# Reading a nanobody interface on a CARD domain

The target is a CARD domain-containing protein from Euacanthomorphacea; CARD domains are best known for binding one another in signalling assemblies. The binder is a nanobody. Binder residues are numbered straight along the chain, not by an antibody scheme.

Target sequence: LSCSPGTLNKHFVDKHRTALIQRVSTVPSLLDELLVRGVIKQEGYNTVMAQATSQAMMRELYKGPLNACGSSGKDIFYEILEELEPFLISDLKKL

Starting nanobody: DVQLQASGGGSVQAGGSLRLSCVASQNISSFKHMGWYRQVPGSQRERVALIGSDRTDIAGSVEGRFTISRDNAKNSIYLQMNNLKPEDSAVYYCRAVSSFIYWGQGTQVTVSS

In silico complex, binder last:
């Protein structure tokens, strides 16, 4: 019955964008894996790595490469997050 | 480079117990988390248990039977496996995560009915 547009169809990583930006701390490993898996390109990797803090890196990642990728790229991003930040992902699944 | 040495596998009858150990070559407090995974040939590795600084997680399939613990002084984590079943037979791998992911070599657990 709920008609909350976008909420029921949002990818997990988009639904929890704010929490992921604030709480992910393994950003270099995350970026390495995203590059290897083809989710982001070298230019995107370099732009994100140039940011001064984990939060700024995550914001840049969402603003650029993740904004451009499809659901399969976001699936890969989720997989990497679950490997690197399993307790954070577990916490967010409870919400 | 980090090395993880898993041990404690073996053969046991159903209902029995085993304790797996994983010793790291450096302080385990430096890892964000560690854990145990298992794999049956032809299948993907399955997460069994995780341990972080202030919490643990046990897979539902083994909840109530397996527990994970840590001994920082020995740079080790452990998996206590009780009431073992034939479906627990697998190669068990230790994993540690920091900036990188590290895997140990596996230790075989075989549970006969």
């Amino acid at each position: 019955l709920s008609c909350s547009p976008g909420t029921l169809n949002k990818h997990f990583v988009d639904k929890h964008r704010t929490a992921l930006i604030q709480r992910v701390s393994t950003v270099p490993s995350l970026l390495d894996e995203l590059l290897v898996r083809g989710v982001i390109k070298q230019e995107g990797y370099n732009t994100v790595m140039a940011q001064a803090t984990s939060q700024a890196m995550m914001r840049e990642l969402y603003k650029g490469p993740l904004n451009a990728c499809g659901s399969s790229g976001k699936d890969i991003f989720y997989e990497i997050l679950e490997e690197l930040e399993p307790f954070l992902i577990s916490d967010l699944k409870k919400l | 480079d980090v090395q993880l040495q898993a041990s404690g596998g073996g053969s046991v009858q159903a209902g029995g117990s085993l304790r797996l150990s994983c010793v790291a070559s450096q302080n385990i407090s430096s890892f964000k988390h560690m854990g145990w995974y298992r794999q049956v040939p032809g299948s993907q590795r399955e997460r069994v248990a995780l341990i972080g600084s202030d919490r643990t997680d046990i897979a539902g399939s083994v909840e109530g039977r397996f527990t994970i613990s840590r001994d920082n002084a020995k740079n080790s984590i452990y998996l206590q496996m009780n009431n073992l079943k034939p479906e627990d037979s697998a190669v068990y791998y230790c994993r540690a995560v920091s900036s990188f992911i590290y895997w140990g070599q596996g230790t075989q657990v075989t549970v006969s009915s």

The starting design sits on two stretches of the target: Val24 to Ser29, and Glu82 to Asp91. In CDR1, the binder's Lys32 pairs with the target's Glu85 and hydrogen-bonds to Ser25, while His33 lies on Pro86 and Phe87. In CDR2, Leu50 covers the same Pro86–Phe87 patch, and Arg55 reaches Phe87 and Asp91. In CDR3, Arg95 meets Glu83, Ser99 meets Ser29, and Ile101 rests on Leu84.

Structures and changes in binding alike are computed here, not measured. Each variant is compared with the best design so far and replaces it only if it is predicted to bind better.

## CDR2 and CDR1 over Pro86, Phe87 and Asp91

The binder's Leu50 packs against the target's Pro86 and Phe87, Thr56 grazes Phe87, and the backbone of Ser99 hydrogen-bonds to Ser29. Could I trouble you to assess whether Leu50→Glu/Thr56→Val/Ser99→Thr turns this binder into a better or a worse binder?

A worse binder, and by a large predicted margin. The model finds no reliable placement for the new side chains. An acidic group is probably a poor match for the greasy Pro86–Phe87 patch, but with three mutations made together, the blame can't be assigned.

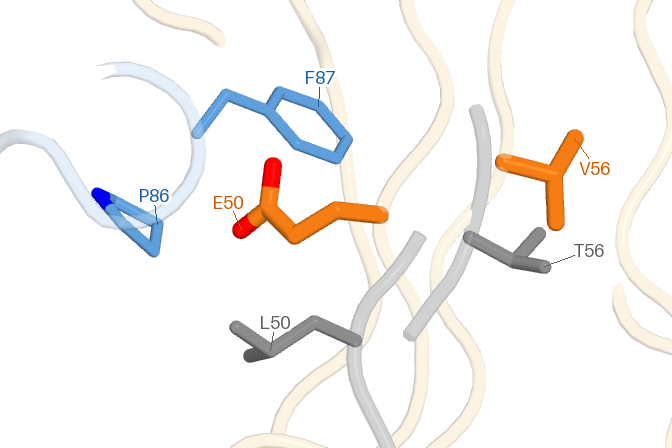
Close-up of Leu50→Glu and Thr56→Val beside the target's Pro86 and Phe87, with old side chains gray, new ones orange and target residues blue. Each close-up shows one of several predicted models, with close polar atoms joined by dashes; the text goes by what most predictions agree on, which may be fewer bonds.

Arg55, in CDR2, lies against the target's Phe87 and forms a salt bridge with Asp91. Predict the consequence of Arg55→Trp for target engagement.

Probably much weaker engagement. Trp55 has no dependable modelled position. Tryptophan could in principle stack on Phe87, but it has no positive charge to offer Asp91, which is the likely reason for the loss.

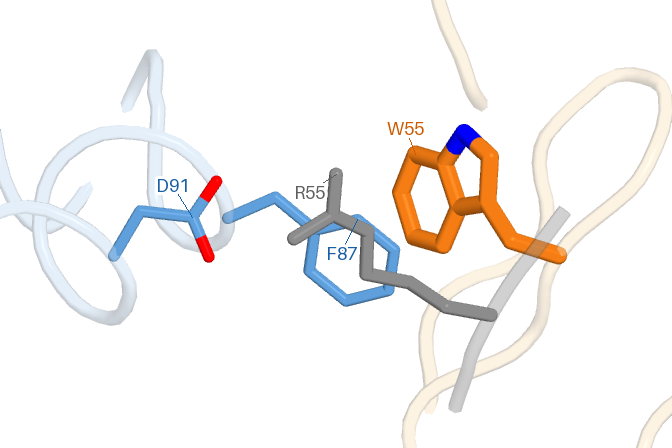
Close-up of Arg55→Trp with the target's Phe87 and Asp91.

His33, in CDR1, touches both Pro86 and Phe87 of the target. Hypothetically, would His33→Tyr make this binder worse at binding the target or better?

Neither better nor worse: the prediction is about level, and His33 stays. Tyr33 still packs on Phe87 but gives up Pro86. One aromatic ring has replaced another, which may be why so little changes.

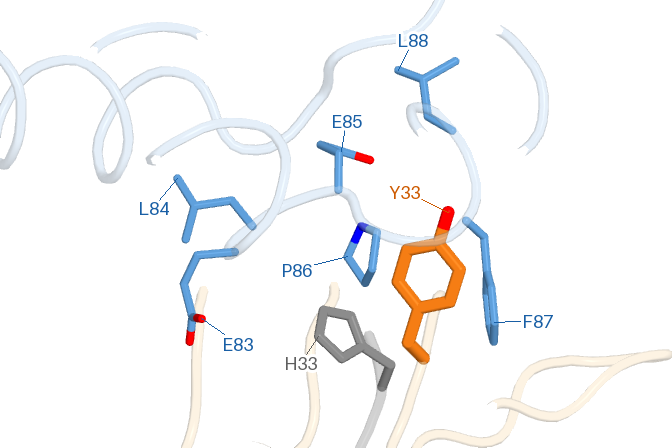
Close-up of His33→Tyr with the target's Glu83, Leu84, Glu85, Pro86, Phe87 and Leu88.

## CDR3 beside Leu84, and CDR2 at Asp91

Val97, in CDR3, only just reaches the target's Leu84. Does Val97→Ile do anything to binding at all?

Not really; it is predicted to be neutral, and valine is retained. Ile97 does pack more fully on Leu84, yet the slightly larger greasy side chain seems to add too little to matter.

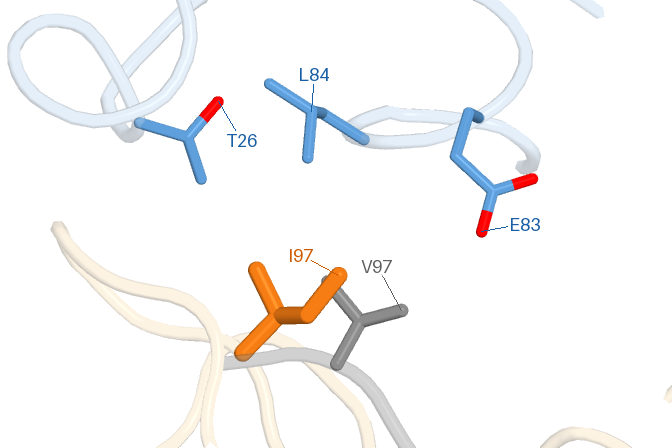
Close-up of Val97→Ile with the target's Thr26, Glu83 and Leu84.

Return to Arg55, with its contact to the target's Phe87 and its salt bridge to Asp91. Does Arg55→Val bring about stronger binding than that of the best design so far?

No, binding is predicted to weaken. The model can't place Val55 with confidence. Valine is short and uncharged, so it probably can't replace arginine's attraction to Asp91.

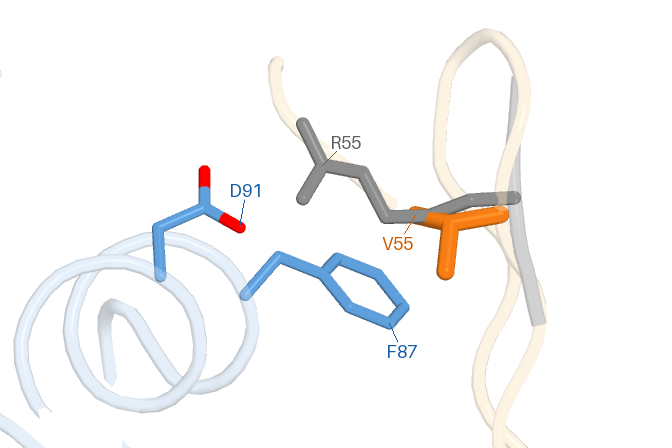
Close-up of Arg55→Val with the target's Phe87 and Asp91.

Next, Arg55 changes along with two residues that make only slight contacts: Asp57, near the target's Phe87, and Phe100, near Ser29. Could I trouble you to assess whether Arg55→Tyr/Asp57→Glu/Phe100→Trp turns this binder into a better or a worse binder?

A worse binder, by prediction. None of the three new side chains settles into a trustworthy position. Losing the positive charge opposite Asp91 may contribute, but this variant can't separate that from the other two mutations.

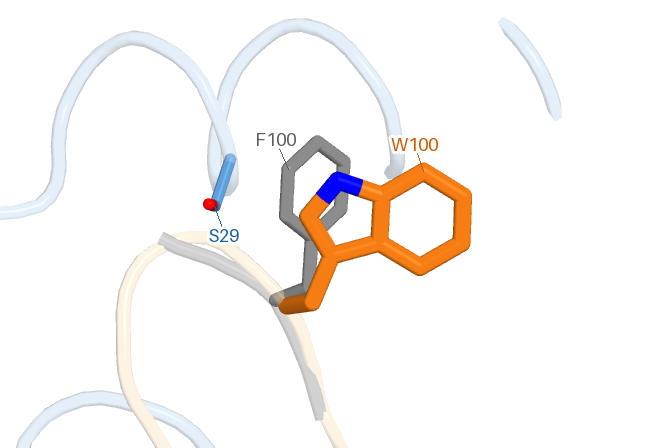
Close-up of Phe100→Trp near the target's Ser29, with the variant laid onto the earlier design's pose.

## CDR1 from Ser25 to Phe87

Lys32 hydrogen-bonds to the target's Ser25 and forms a salt bridge with Glu85. Predict the consequence of Lys32→Thr for target engagement.

Probably no real change in engagement, so lysine remains. Thr32 merely brushes Ser25, and elsewhere the binder's Arg95 loses its hydrogen bond to the backbone of Glu83. That so much can go at no predicted cost suggests that the exposed salt bridge adds little net binding, perhaps because both charges must give up water to form it.

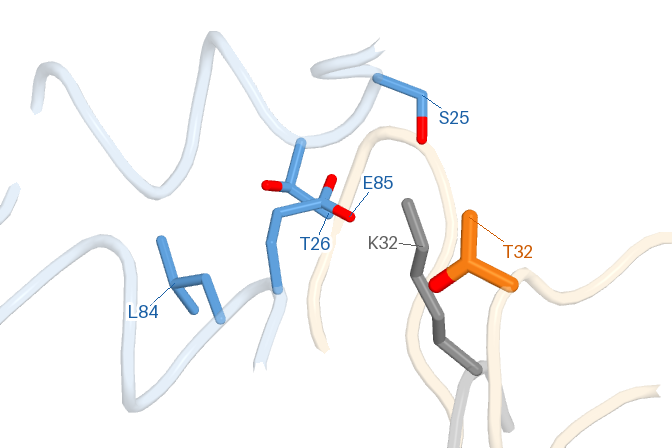
Close-up of Lys32→Thr with the target's Ser25, Thr26, Leu84 and Glu85.

His33 is still in place on Pro86 and Phe87. Hypothetically, would His33→Ile make this binder worse at binding the target or better?

Neither; the two are predicted to be about equal, and His33 stays. Ile33 covers the same two target residues. The binder's Asp57 now packs on Phe87, while Arg95 loses its salt bridge with Glu83. A greasy side chain seems able to replace the ring on this patch.

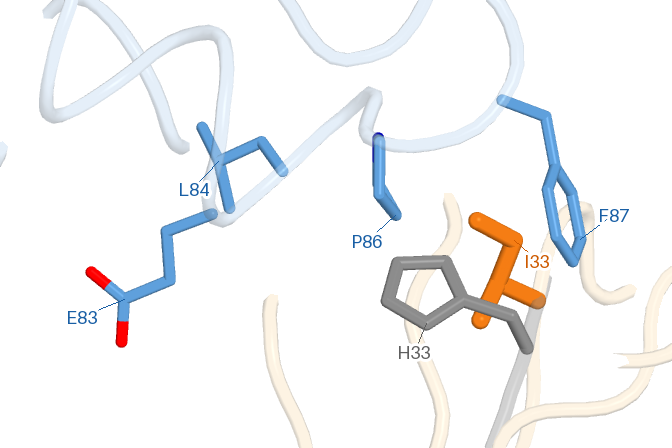
Close-up of His33→Ile with the target's Glu83, Leu84, Pro86 and Phe87.

At the same position, does His33→Ser do anything to binding at all?

Yes, it is predicted to weaken it. Ser33 has no well-defined place in the model. Serine is probably too small to cover Pro86 and Phe87 as histidine, tyrosine or isoleucine can.

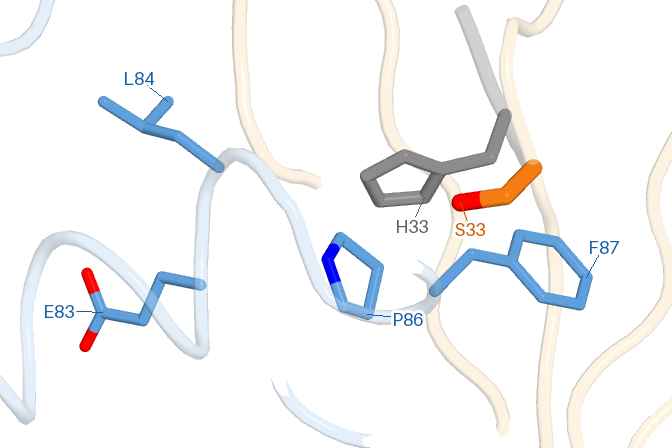
Close-up of His33→Ser with the target's Glu83, Leu84, Pro86 and Phe87.

## CDR3 along Ser25 to Ser29

Ser99 meets the target through its backbone, which hydrogen-bonds to Ser29. Does Ser99→Glu bring about stronger binding than that of the best design so far?

Yes, stronger binding is predicted, and Glu99 is carried forward. Oddly, the hydrogen bond to Ser29 is gone, and Glu99 makes only light contacts from Ser25 to Ser29. The longer side chain may help by reaching more of this stretch, but the contacts don't really explain the gain.

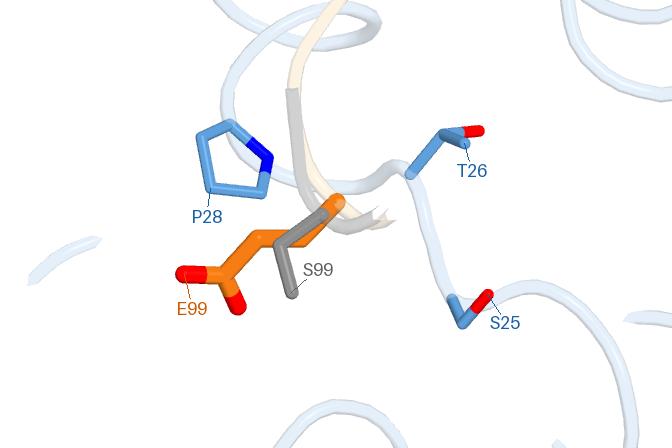
Close-up of Ser99→Glu with the target's Ser25, Thr26 and Pro28, the old binder laid onto the new pose.

In this new best design, His33 also hydrogen-bonds to the backbone of the target's Leu84, Arg95 does the same with Glu83, and Phe100 packs on Pro28. Could I trouble you to assess whether His33→Tyr/Arg95→Ser/Phe100→Pro turns this binder into a better or a worse binder?

A far worse binder, according to the prediction. No confident position emerges for any of the three. Tyrosine alone was neutral at 33 in the starting design, so suspicion falls on the other two, where a charge and an aromatic ring are lost; the variant can't say which matters more.

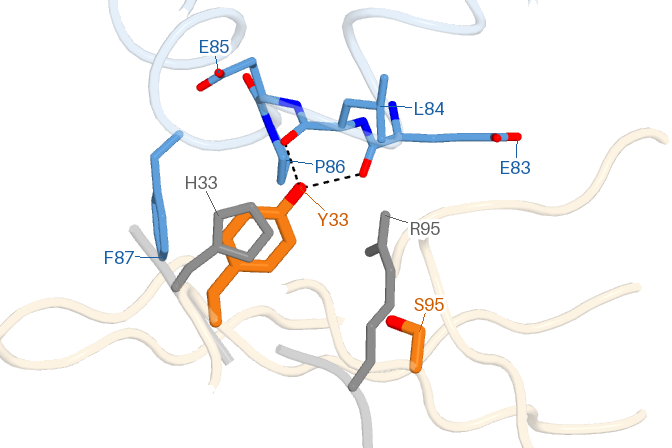
Close-up of His33→Tyr and Arg95→Ser with the target's Glu83, Leu84, Glu85, Pro86 and Phe87.

Ile101, near the end of CDR3, packs on the target's Ser29 and Leu84. Predict the consequence of Ile101→Gln for target engagement.

Probably stronger engagement, so Gln101 joins Glu99 in the best design so far. The backbone at 101 now hydrogen-bonds to Ser29. A polar side chain probably sits more comfortably than a greasy one in these partly polar surroundings.

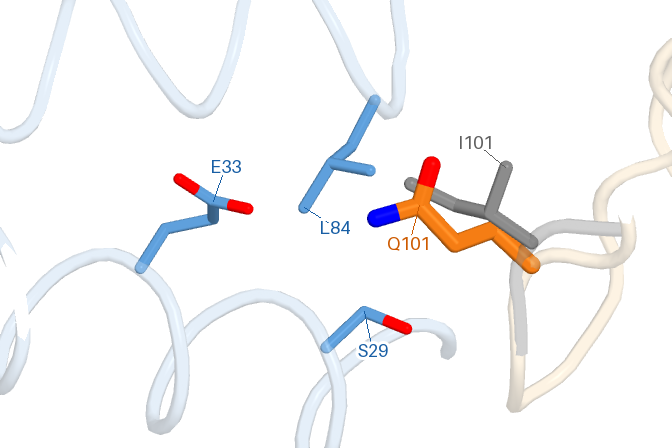
Close-up of Ile101→Gln with the target's Ser29, Glu33 and Leu84.

## All three loops, from Arg23 to Asp91

Lys32 now hydrogen-bonds to Ser25 and the backbone of Arg23 on the target, and keeps its salt bridge with Glu85. The binder's Ile51 and Gly52 barely meet Phe87. Hypothetically, would Lys32→Arg/Ile51→Leu/Gly52→Leu make this binder worse at binding the target or better?

Worse, and the predicted drop is large. The model gives no firm position for any of the new residues. Arginine keeps lysine's positive charge, so charge alone is an unlikely explanation, but the three effects can't be separated.

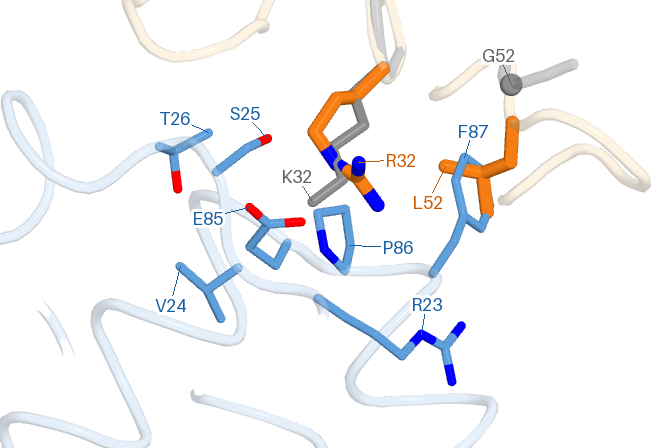
Close-up of Lys32→Arg and Gly52→Leu with the target's Arg23, Val24, Ser25, Thr26, Glu85, Pro86 and Phe87, the variant laid onto the earlier design's pose.

Arg55 still packs on the target's Phe87 and pairs with Asp91, though the like-charged Lys94 is nearby. Does Arg55→Tyr, on its own, do anything to binding at all?

Yes, it is predicted to weaken it greatly. Tyr55 can't be placed reliably. As with tryptophan and valine, the positive charge facing Asp91 is gone, and relief from Lys94 evidently doesn't make up for it.

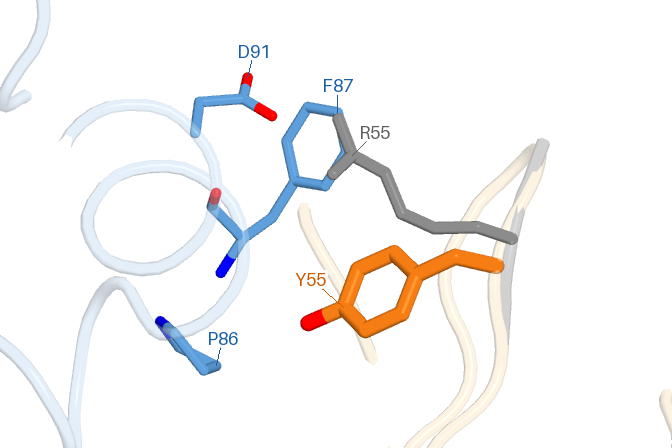
Close-up of Arg55→Tyr with the target's Pro86, Phe87 and Asp91.

His33 bonds to the backbone of the target's Leu84 and packs on Pro86 and Phe87; Ser98 lightly touches Ser25 and Thr26; Phe100 packs on Pro28. Does His33→Asn/Ser98→Gly/Phe100→Gln bring about stronger binding than that of the best design so far?

Yes, stronger binding is predicted, and all three mutations are kept. Asn33 retains the bond to Leu84's backbone, while the backbones of Gly98 and Gln100 each hydrogen-bond to Ser29. Lys32, Asp57 and Val97 also gain packing, on Thr26, Phe87 and Leu84 respectively. The new polar contacts may outweigh the lost greasy ones, though no single mutation can claim the gain.

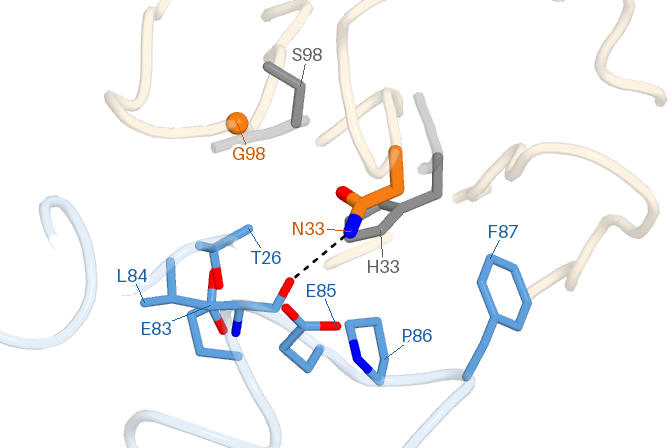
Close-up of His33→Asn and Ser98→Gly with the target's Thr26, Glu83, Leu84, Glu85, Pro86 and Phe87.

Gly98 now offers its backbone to the target's Ser29. Could I trouble you to assess whether Gly98→Glu turns this binder into a better or a worse binder?

A worse binder, by prediction, so glycine stays. Glu98 only skims Thr26, and the bond to Ser29 disappears. The binder's Tyr37 and Arg47 gain polar contacts with Glu83 and Glu82, but Lys32, Arg95 and Val97 lose packing. The bulkier, charged side chain probably disturbs a close fit that glycine allows.

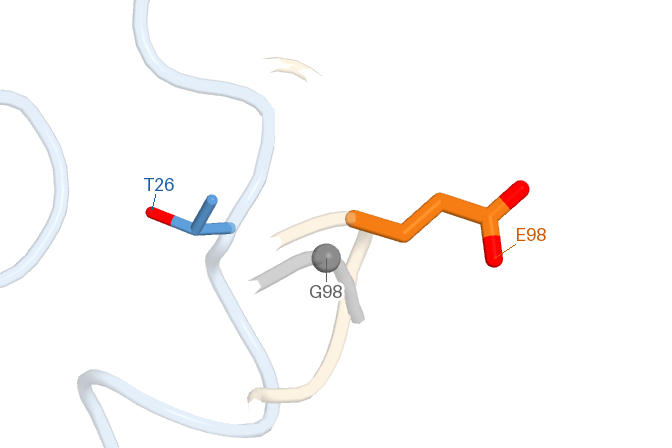
Close-up of Gly98→Glu with the target's Thr26.

## What this target wants from a binder

The overall best design carries His33→Asn, Ser98→Gly, Ser99→Glu, Phe100→Gln and Ile101→Gln, and is predicted to bind far better than the starting nanobody.

Final nanobody: DVQLQASGGGSVQAGGSLRLSCVASQNISSFKNMGWYRQVPGSQRERVALIGSDRTDIAGSVEGRFTISRDNAKNSIYLQMNNLKPEDSAVYYCRAVGEQQYWGQGTQVTVSS

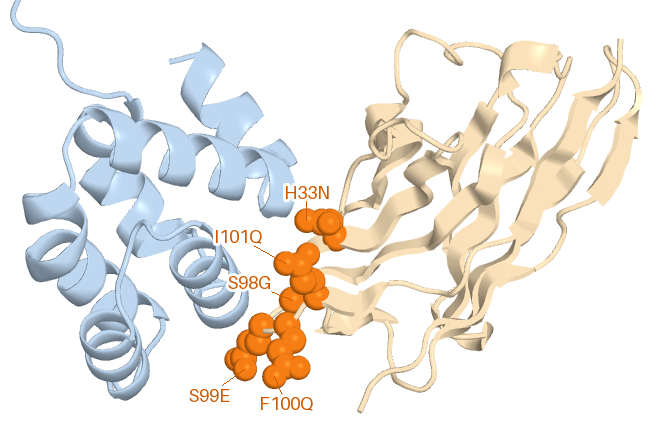
The whole final complex, with the target pale blue, the binder pale orange and the side chains that differ from the start shown as orange spheres.

The predictions favor a positive charge facing Asp91 above all. Arg55 is the clearest anchor: tryptophan, valine and tyrosine each lose when tried there alone. Leu50 suits the greasy Pro86–Phe87 patch, and an acid there looks unwise, although it was tested only in company.

Position 33 is more forgiving. Histidine, tyrosine and isoleucine come out level in the starting design, serine is too little, and asparagine appears in the best design alongside other mutations.

Along Ser25 to Ser29, the predictions favor a polar CDR3: glutamate at 99 and glutamine at 101, each supported on its own. Glycine at 98 is preferred to glutamate, but its advantage over serine, like that of Gln100 over phenylalanine, was never isolated.

Keeping Arg95 opposite Glu83 seems prudent, since its loss was tried only within a failing combination. Lys32 makes many contacts, yet threonine matched it in the starting design, so a long contact list doesn't prove that a residue matters. At 97, valine serves as well as isoleucine.